Substitutions in a minibinder designed against a Bacteroidales immunity protein

The starting design was a helical minibinder of 69 residues, directed at an Immunity protein 30 domain-containing protein from Bacteroidales. All structures and outcomes described here were computed, and none rests on a binding measurement.

Target sequence: MNTNEIISKINNANLQSQEDLQKVESDLIIQDNTLIEPLFKLLERFPFFNFGNPGNIVRYLERFANEVYVPLLYDSVRREPTEYNVWMVNRYLNTLDNTEKAEGIMILEEALQKDIDEGVKEWINDFLEEQKDE

Starting binder: QRLSRAEENLDEYIEVFKEIEPEFRGRELTEEFFEEFKKAVNRKLRKKGYMSLNYEEVLELYEEVKALQ

Here is the predicted structure of the unmutated complex.
Amino acid sequence: MNTNEIISKINNANLQSQEDLQKVESDLIIQDNTLIEPLFKLLERFPFFNFGNPGNIVRYLERFANEVYVPLLYDSVRREPTEYNVWMVNRYLNTLDNTEKAEGIMILEEALQKDIDEGVKEWINDFLEEQKDE
Amino acid sequence: QRLSRAEENLDEYIEVFKEIEPEFRGRELTEEFFEEFKKAVNRKLRKKGYMSLNYEEVLELYEEVKALQ
């Protein structure tokens, strides 16, 4: 299956079971930058689906170099804050010196201003509290 | 099924529950109790690098841990 076919499969995926997720995950063999945005949009389309802890989608995305990964992660949160993408921001912030955290903190603060799930808001507030205590 | 998000690391989640539970002994099992318990558990889970639990997951795991005792 070529990259364009994999992208189409991701974009058209309807996740109703873990078997549906496994079909998408089976194509994630080679690191390909063009899959990053489609996978973030998959997380956004199914904000309450169980992708794992962190799961293979998150692991795949986090293997990319930060200069490619982080801008697209922040774009994802700006589009639609979810449990997974805000948690991924926090995981990234934990790798940074405090002097480098300003943009990620701003992304989370902007997400709080949106009309989003109350559980996601709770997580964002918890993350911000922890990052400020460091 | 409900605990599937914790499944990969279930032993670690159970350990966190066992570490936190003594701080809450003698408390009435109300919604307020489970919200406070959730916050305490989630704080420790985050320090360990694990995904936080929602309210329903906390209830389910709490029942499972109590059944093991």

From the binder's first helix, Ser4, Glu8 and Tyr13 hydrogen-bonded to a target loop bearing Asn50 and Asn53, while Arg5 paired with target Glu83. From its second, Lys38, Lys39 and Arg46 formed salt bridges with target Glu122, Asp126 and Glu130. In the following binder loop, Met51 lay against target Tyr84, Trp87 and Trp123, and Ser52 against Trp123. Each round modified the parent, meaning the best design up to that point.

1. Ser52Ala ranked worse than the parent. This loop serine had rested on target Trp123, and without its hydroxyl the binder could not be placed reliably, leaving the cause unclear.

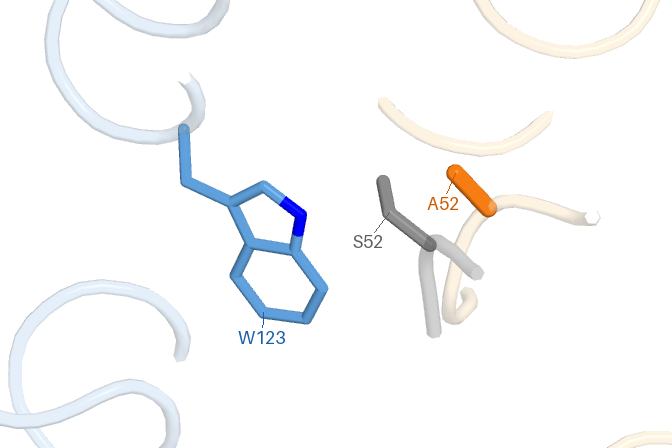
Ser52Ala beside target Trp123, with the old side chain gray, the new one orange and target residues blue. Only one of the repeated predictions is pictured each time, with dashes for its possible hydrogen bonds; the text counts only contacts that most of the models share.

2. Arg5Tyr + Ser52Leu was predicted to diminish binding greatly. Tyrosine could not reproduce Arg5's salt bridge to target Glu83, and leucine added bulk beside target Trp123. No dependable pose emerged, and either substitution could have been responsible.

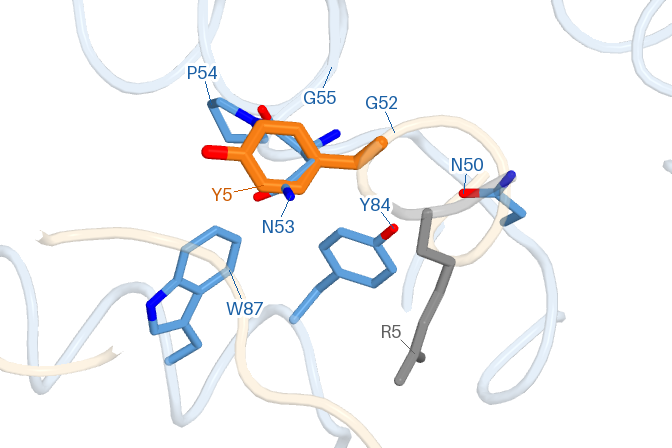
Arg5Tyr laid onto the parent's pose, near target Asn50, Asn53, Tyr84 and Trp87.

3. Glu8Ala left predicted affinity about level, and the parent was retained. The first helix lost Glu8's links to target Arg59 and the Asn53 backbone, along with neighbouring hydrogen bonds. New contacts, including binder Lys38 with target Asp126, may have compensated.

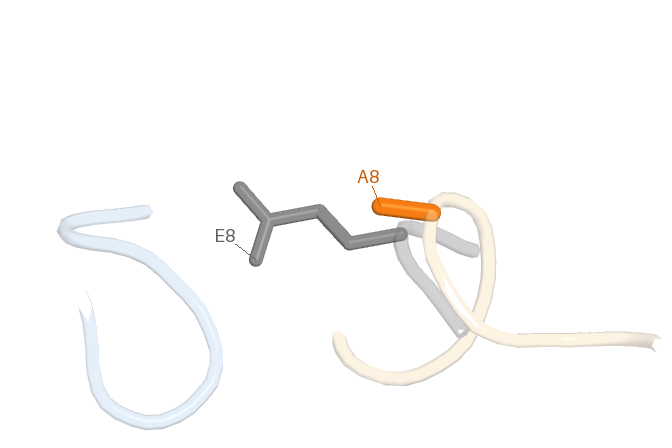
Glu8Ala, with the old binder laid onto the new pose and no target residue near enough to draw.

4. With Glu8Ala + Met51Ala, predicted affinity fell sharply. The binding mode became uncertain. Since Glu8Ala alone had been tolerated, the likely cause was the loss of Met51, as alanine is too short to cover target Tyr84, Trp87 and Trp123.

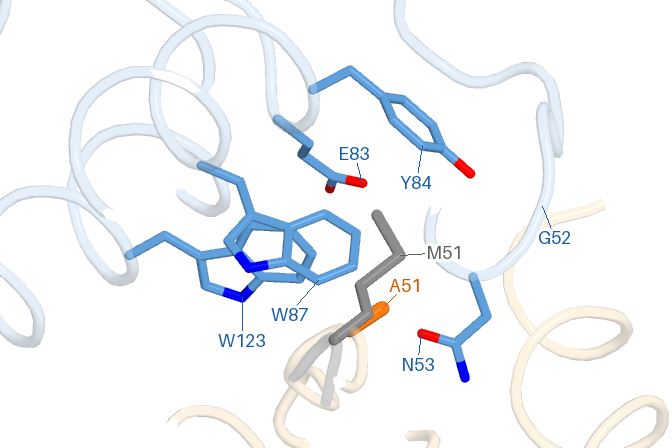
Met51Ala among target Asn53, Tyr84, Trp87 and Trp123.

5. Tyr13Glu + Lys38Arg ranked worse. Tyr13 had hydrogen-bonded to target Asn53, and Lys38 had paired with target Glu122. The variant's placement was too doubtful to show what became of either contact, and the two effects could not be separated.

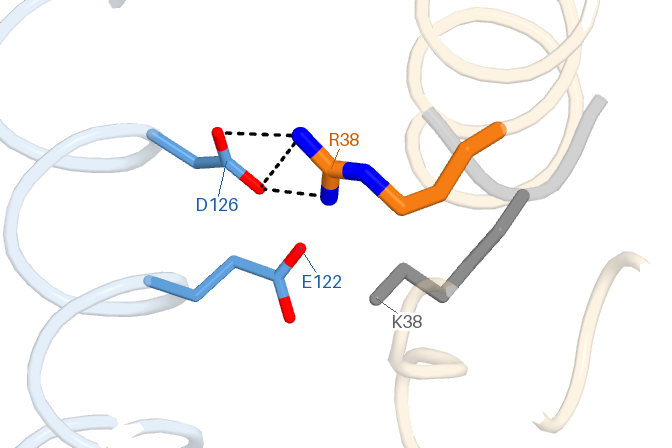
Lys38Arg near target Glu122 and Asp126.

6. Met51Val + Leu53Phe ranked alongside the parent and was not adopted. Valine kept the backbone hydrogen bond to target Asn53 and touched both target tryptophans, but no longer reached Tyr84. Binder position 53 had no lasting contact before or after. The pose shifted, rearranging the first helix's hydrogen bonds.

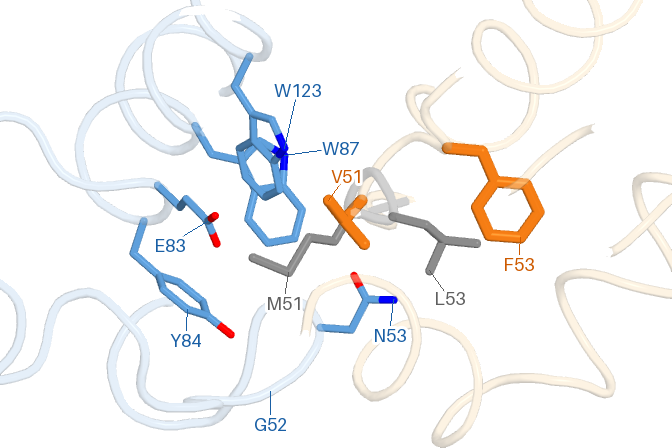
Met51Val + Leu53Phe near target Tyr84, Trp87 and Trp123.

7. Arg43Lys made little difference to predicted binding, so the parent stayed. Both positively charged side chains only grazed target Glu130 from the second helix.

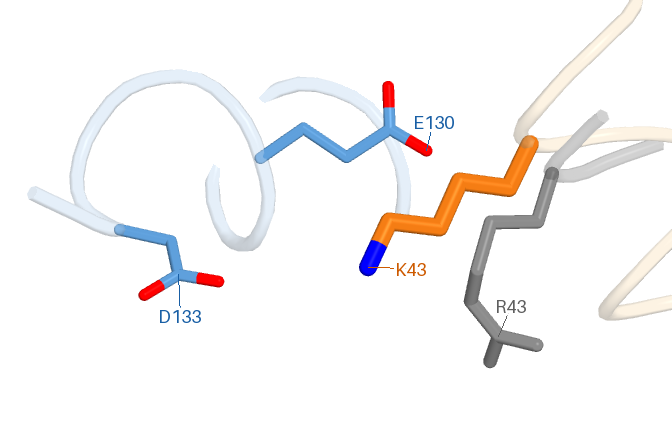
Arg43Lys near target Glu130 and Asp133.

8. Asn54Leu was predicted to boost binding greatly and became the parent. The loop asparagine had made no persistent contact, whereas leucine packed against target Gly119, Glu122 and Trp123. Glycine's lack of a side chain probably leaves room for a nonpolar group to bury itself beside the tryptophan. The pose also shifted, and binder Glu8, Asn9 and Lys38 gained contacts with target Asn50, Asn53 and Asp126, respectively.

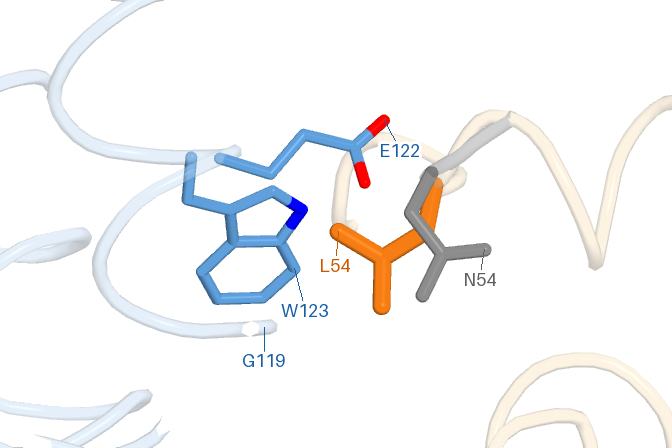
Asn54Leu near target Gly119, Glu122 and Trp123, with the old binder laid onto the new pose.

9. Arg46Tyr ranked far worse than this parent. Arginine had formed salt bridges with target Glu130 and Glu134, while tyrosine kept only the packing against target Asn94. Binder Arg43 took up Glu130, but in this setting that apparently did not make up for the loss.

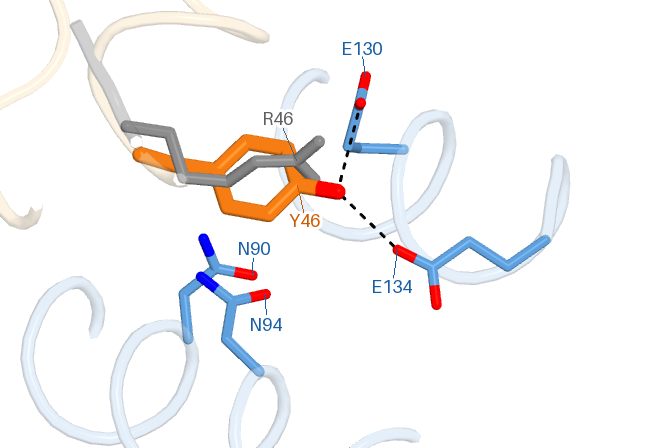
Arg46Tyr near target Asn94, Glu130 and Glu134.

10. Predicted affinity fell with Leu54Trp. Tryptophan still touched target Gly119 and Trp123, but left Glu122 and hydrogen-bonded to Glu83. The binder moved, breaking the salt bridges from its Lys38 and Lys39 to target Asp126 and Glu129. The large ring may not have fitted the space that leucine occupied.

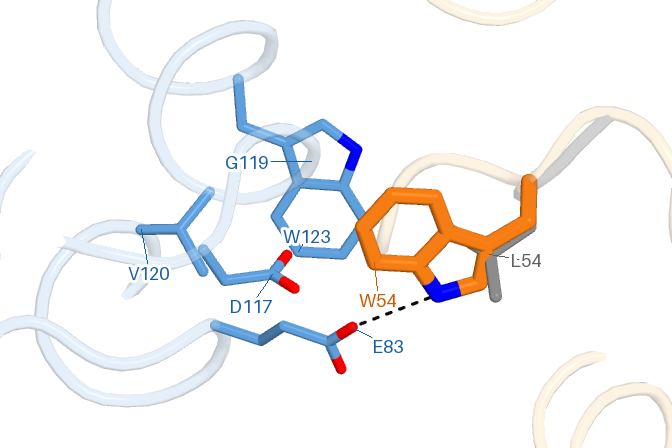
Leu54Trp near target Glu83, Gly119 and Trp123, with the old binder laid onto the new pose.

11. Tyr55His ranked about the same and was not kept. This third-helix position hydrogen-bonded to target Glu122 through the backbone, an interaction that survived the change of ring.

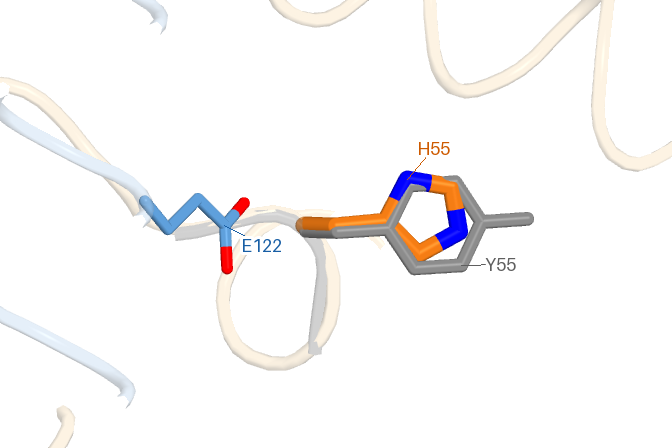
Tyr55His beside target Glu122.

12. Lys38Phe + Leu54Phe + Tyr55Arg lowered predicted affinity steeply. Phe38 gave up the salt bridges to target Glu122 and Asp126, although Arg55 formed its own with them. Phe54 retained leucine's partners, while binder Ser52 lost its backbone hydrogen bond to target Trp123. Setting a nonpolar ring against Asp126 was plausibly costly, but its effect was not isolated.

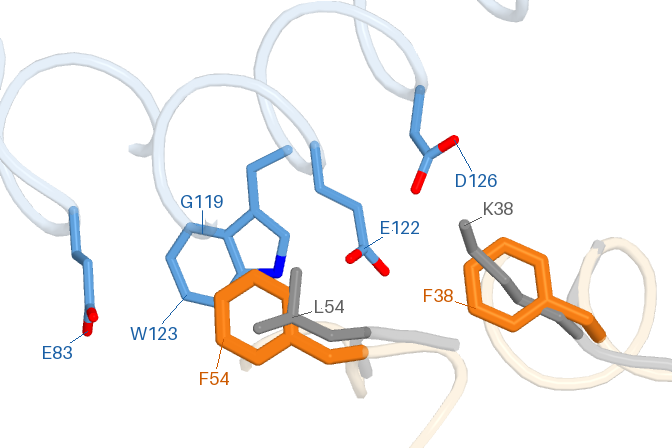
Leu54Phe and Lys38Phe near target Gly119, Glu122, Trp123 and Asp126.

13. Lys38Arg, on its own, ranked far worse. Arginine preserved the salt bridges to target Glu122 and Asp126, so local contacts did not explain the result. Elsewhere, binder Glu8 lost its hydrogen bond to target Asn50, and Met51 its packing on target Asn53. Positive charge alone was apparently insufficient at position 38.

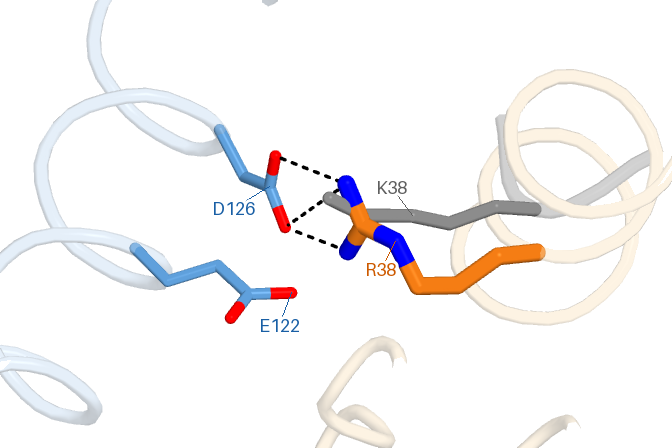
Lys38Arg beside target Glu122 and Asp126.

14. Arg46Lys + Met51Phe + Leu53Lys was predicted to diminish binding severely. It shortened the partner of target Glu130 and Glu134, put a rigid ring where methionine had met the target's aromatic residues, and introduced a charge near target Trp123. Without a trustworthy pose, none could be singled out.

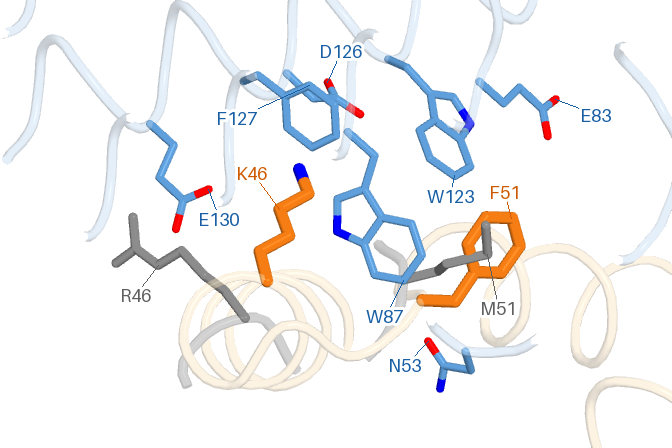
Met51Phe and Arg46Lys near target Trp87, Trp123, Phe127 and Glu130.

15. Met51Val ranked worse. As in round 6, valine fell short of target Tyr84, and here binder Ser52 also lost its packing on target Trp123. Methionine's length seemed to matter in this parent, although valine had been tolerated earlier alongside Leu53Phe.

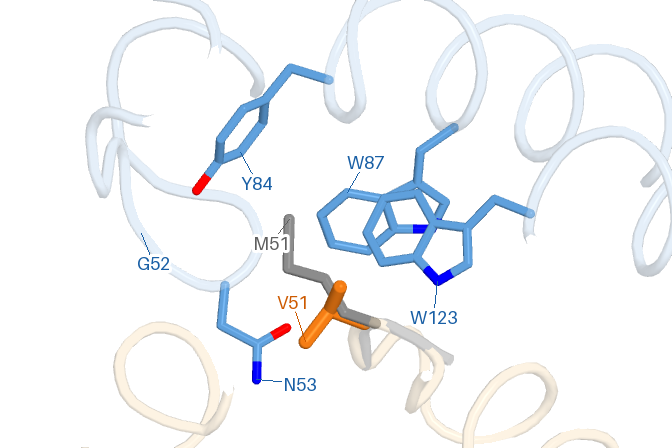
Met51Val near target Tyr84, Trp87 and Trp123.

16. Predicted affinity rose with Leu3Phe + Ser52Pro, and both were carried forward. Proline kept serine's packing and backbone hydrogen bond with target Trp123 and extended the contact to Trp87 and Phe127. Its compact ring suits aromatic faces and may have stiffened the loop. First-helix position 3 stayed clear of the target, making proline the likelier contributor, though it was not tested alone.

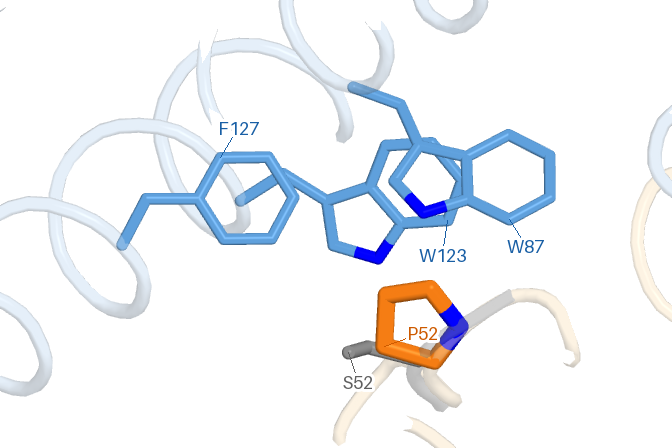
Ser52Pro among target Trp87, Trp123 and Phe127.

17. Leu29Pro + Glu35Lys + Arg46Tyr ranked better and became the parent. Tyr46 gave up arginine's salt bridges but now packed against target Phe127 and Glu130, while binder Arg43 paired with Glu130. Neither loop position 29 nor second-helix position 35 made lasting target contact, though Lys35 may have complemented the acidic surface at a distance. The contrast with round 9 could reflect these companions or the inherited Pro52, which also touched Phe127.

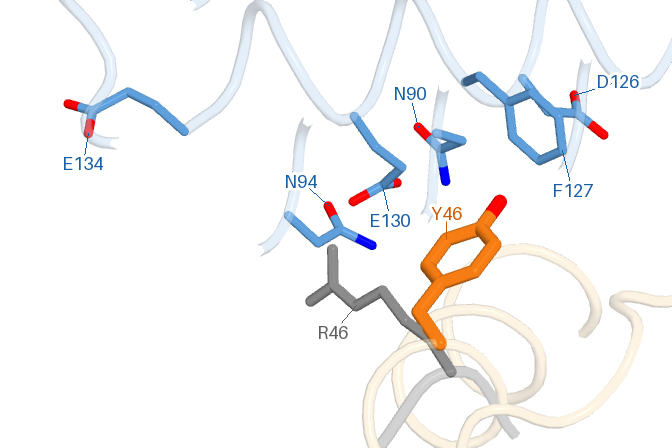
Arg46Tyr near target Phe127, Glu130 and Glu134.

18. Lys39Phe + Tyr46Phe + Pro52Arg caused a large fall in predicted affinity. It removed the charge paired with target Glu129, took away the hydroxyl at binder position 46, and put a long, charged side chain where proline had met the aromatic cluster. The complex could not be modelled with confidence, and the individual effects remained unknown.

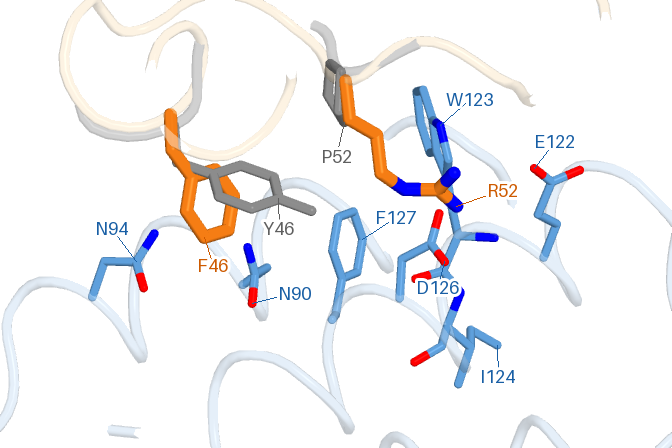
Tyr46Phe and Pro52Arg laid onto the parent's pose, near target Asn94, Trp123 and Phe127.

19. Leu10Phe left the ranking essentially unchanged and was not adopted. Neither side chain at this first-helix position engaged the target consistently.

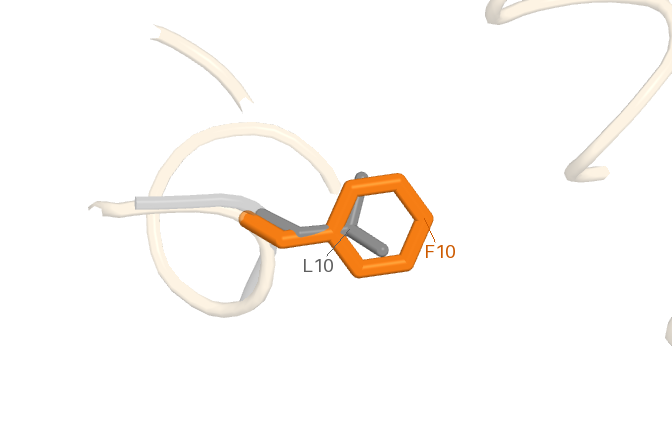
Leu10Phe, with no target residue close enough to be shown.

The best design was that of round 17, carrying Leu3Phe + Leu29Pro + Glu35Lys + Arg46Tyr + Ser52Pro + Asn54Leu. It ranked far better than the start, and its interface was predicted with confidence.

Final binder: QRFSRAEENLDEYIEVFKEIEPEFRGREPTEEFFKEFKKAVNRKLYKKGYMPLLYEEVLELYEEVKALQ

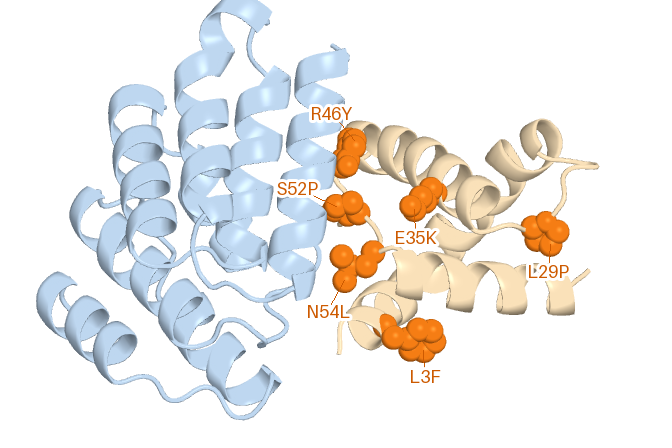
The final complex, with the target pale blue, the binder pale orange and the side chains that differ from the start as orange spheres.

The predictions favoured a nonpolar binder loop covering the target's aromatic cluster. This meant a long, flexible methionine at position 51 against Tyr84, Trp87 and Trp123, proline at 52 against Trp87, Trp123 and Phe127, and leucine at 54 over Gly119, which gave the clearest single gain. Around it, the favoured design set binder Lys38, Lys39 and Arg43 against the acidic stretch from target Glu122 to Asp133. Binder Arg2 and Arg5 paired with target Glu83, and Glu8, Asn9 and Tyr13 hydrogen-bonded to target Asn50 and Asn53. Binder position 46 favoured arginine in one setting and accepted tyrosine only in company with other substitutions. The predictions argued against shortening Met51, placing alanine at 52, enlarging Leu54 to tryptophan, or exchanging Lys38 even for arginine.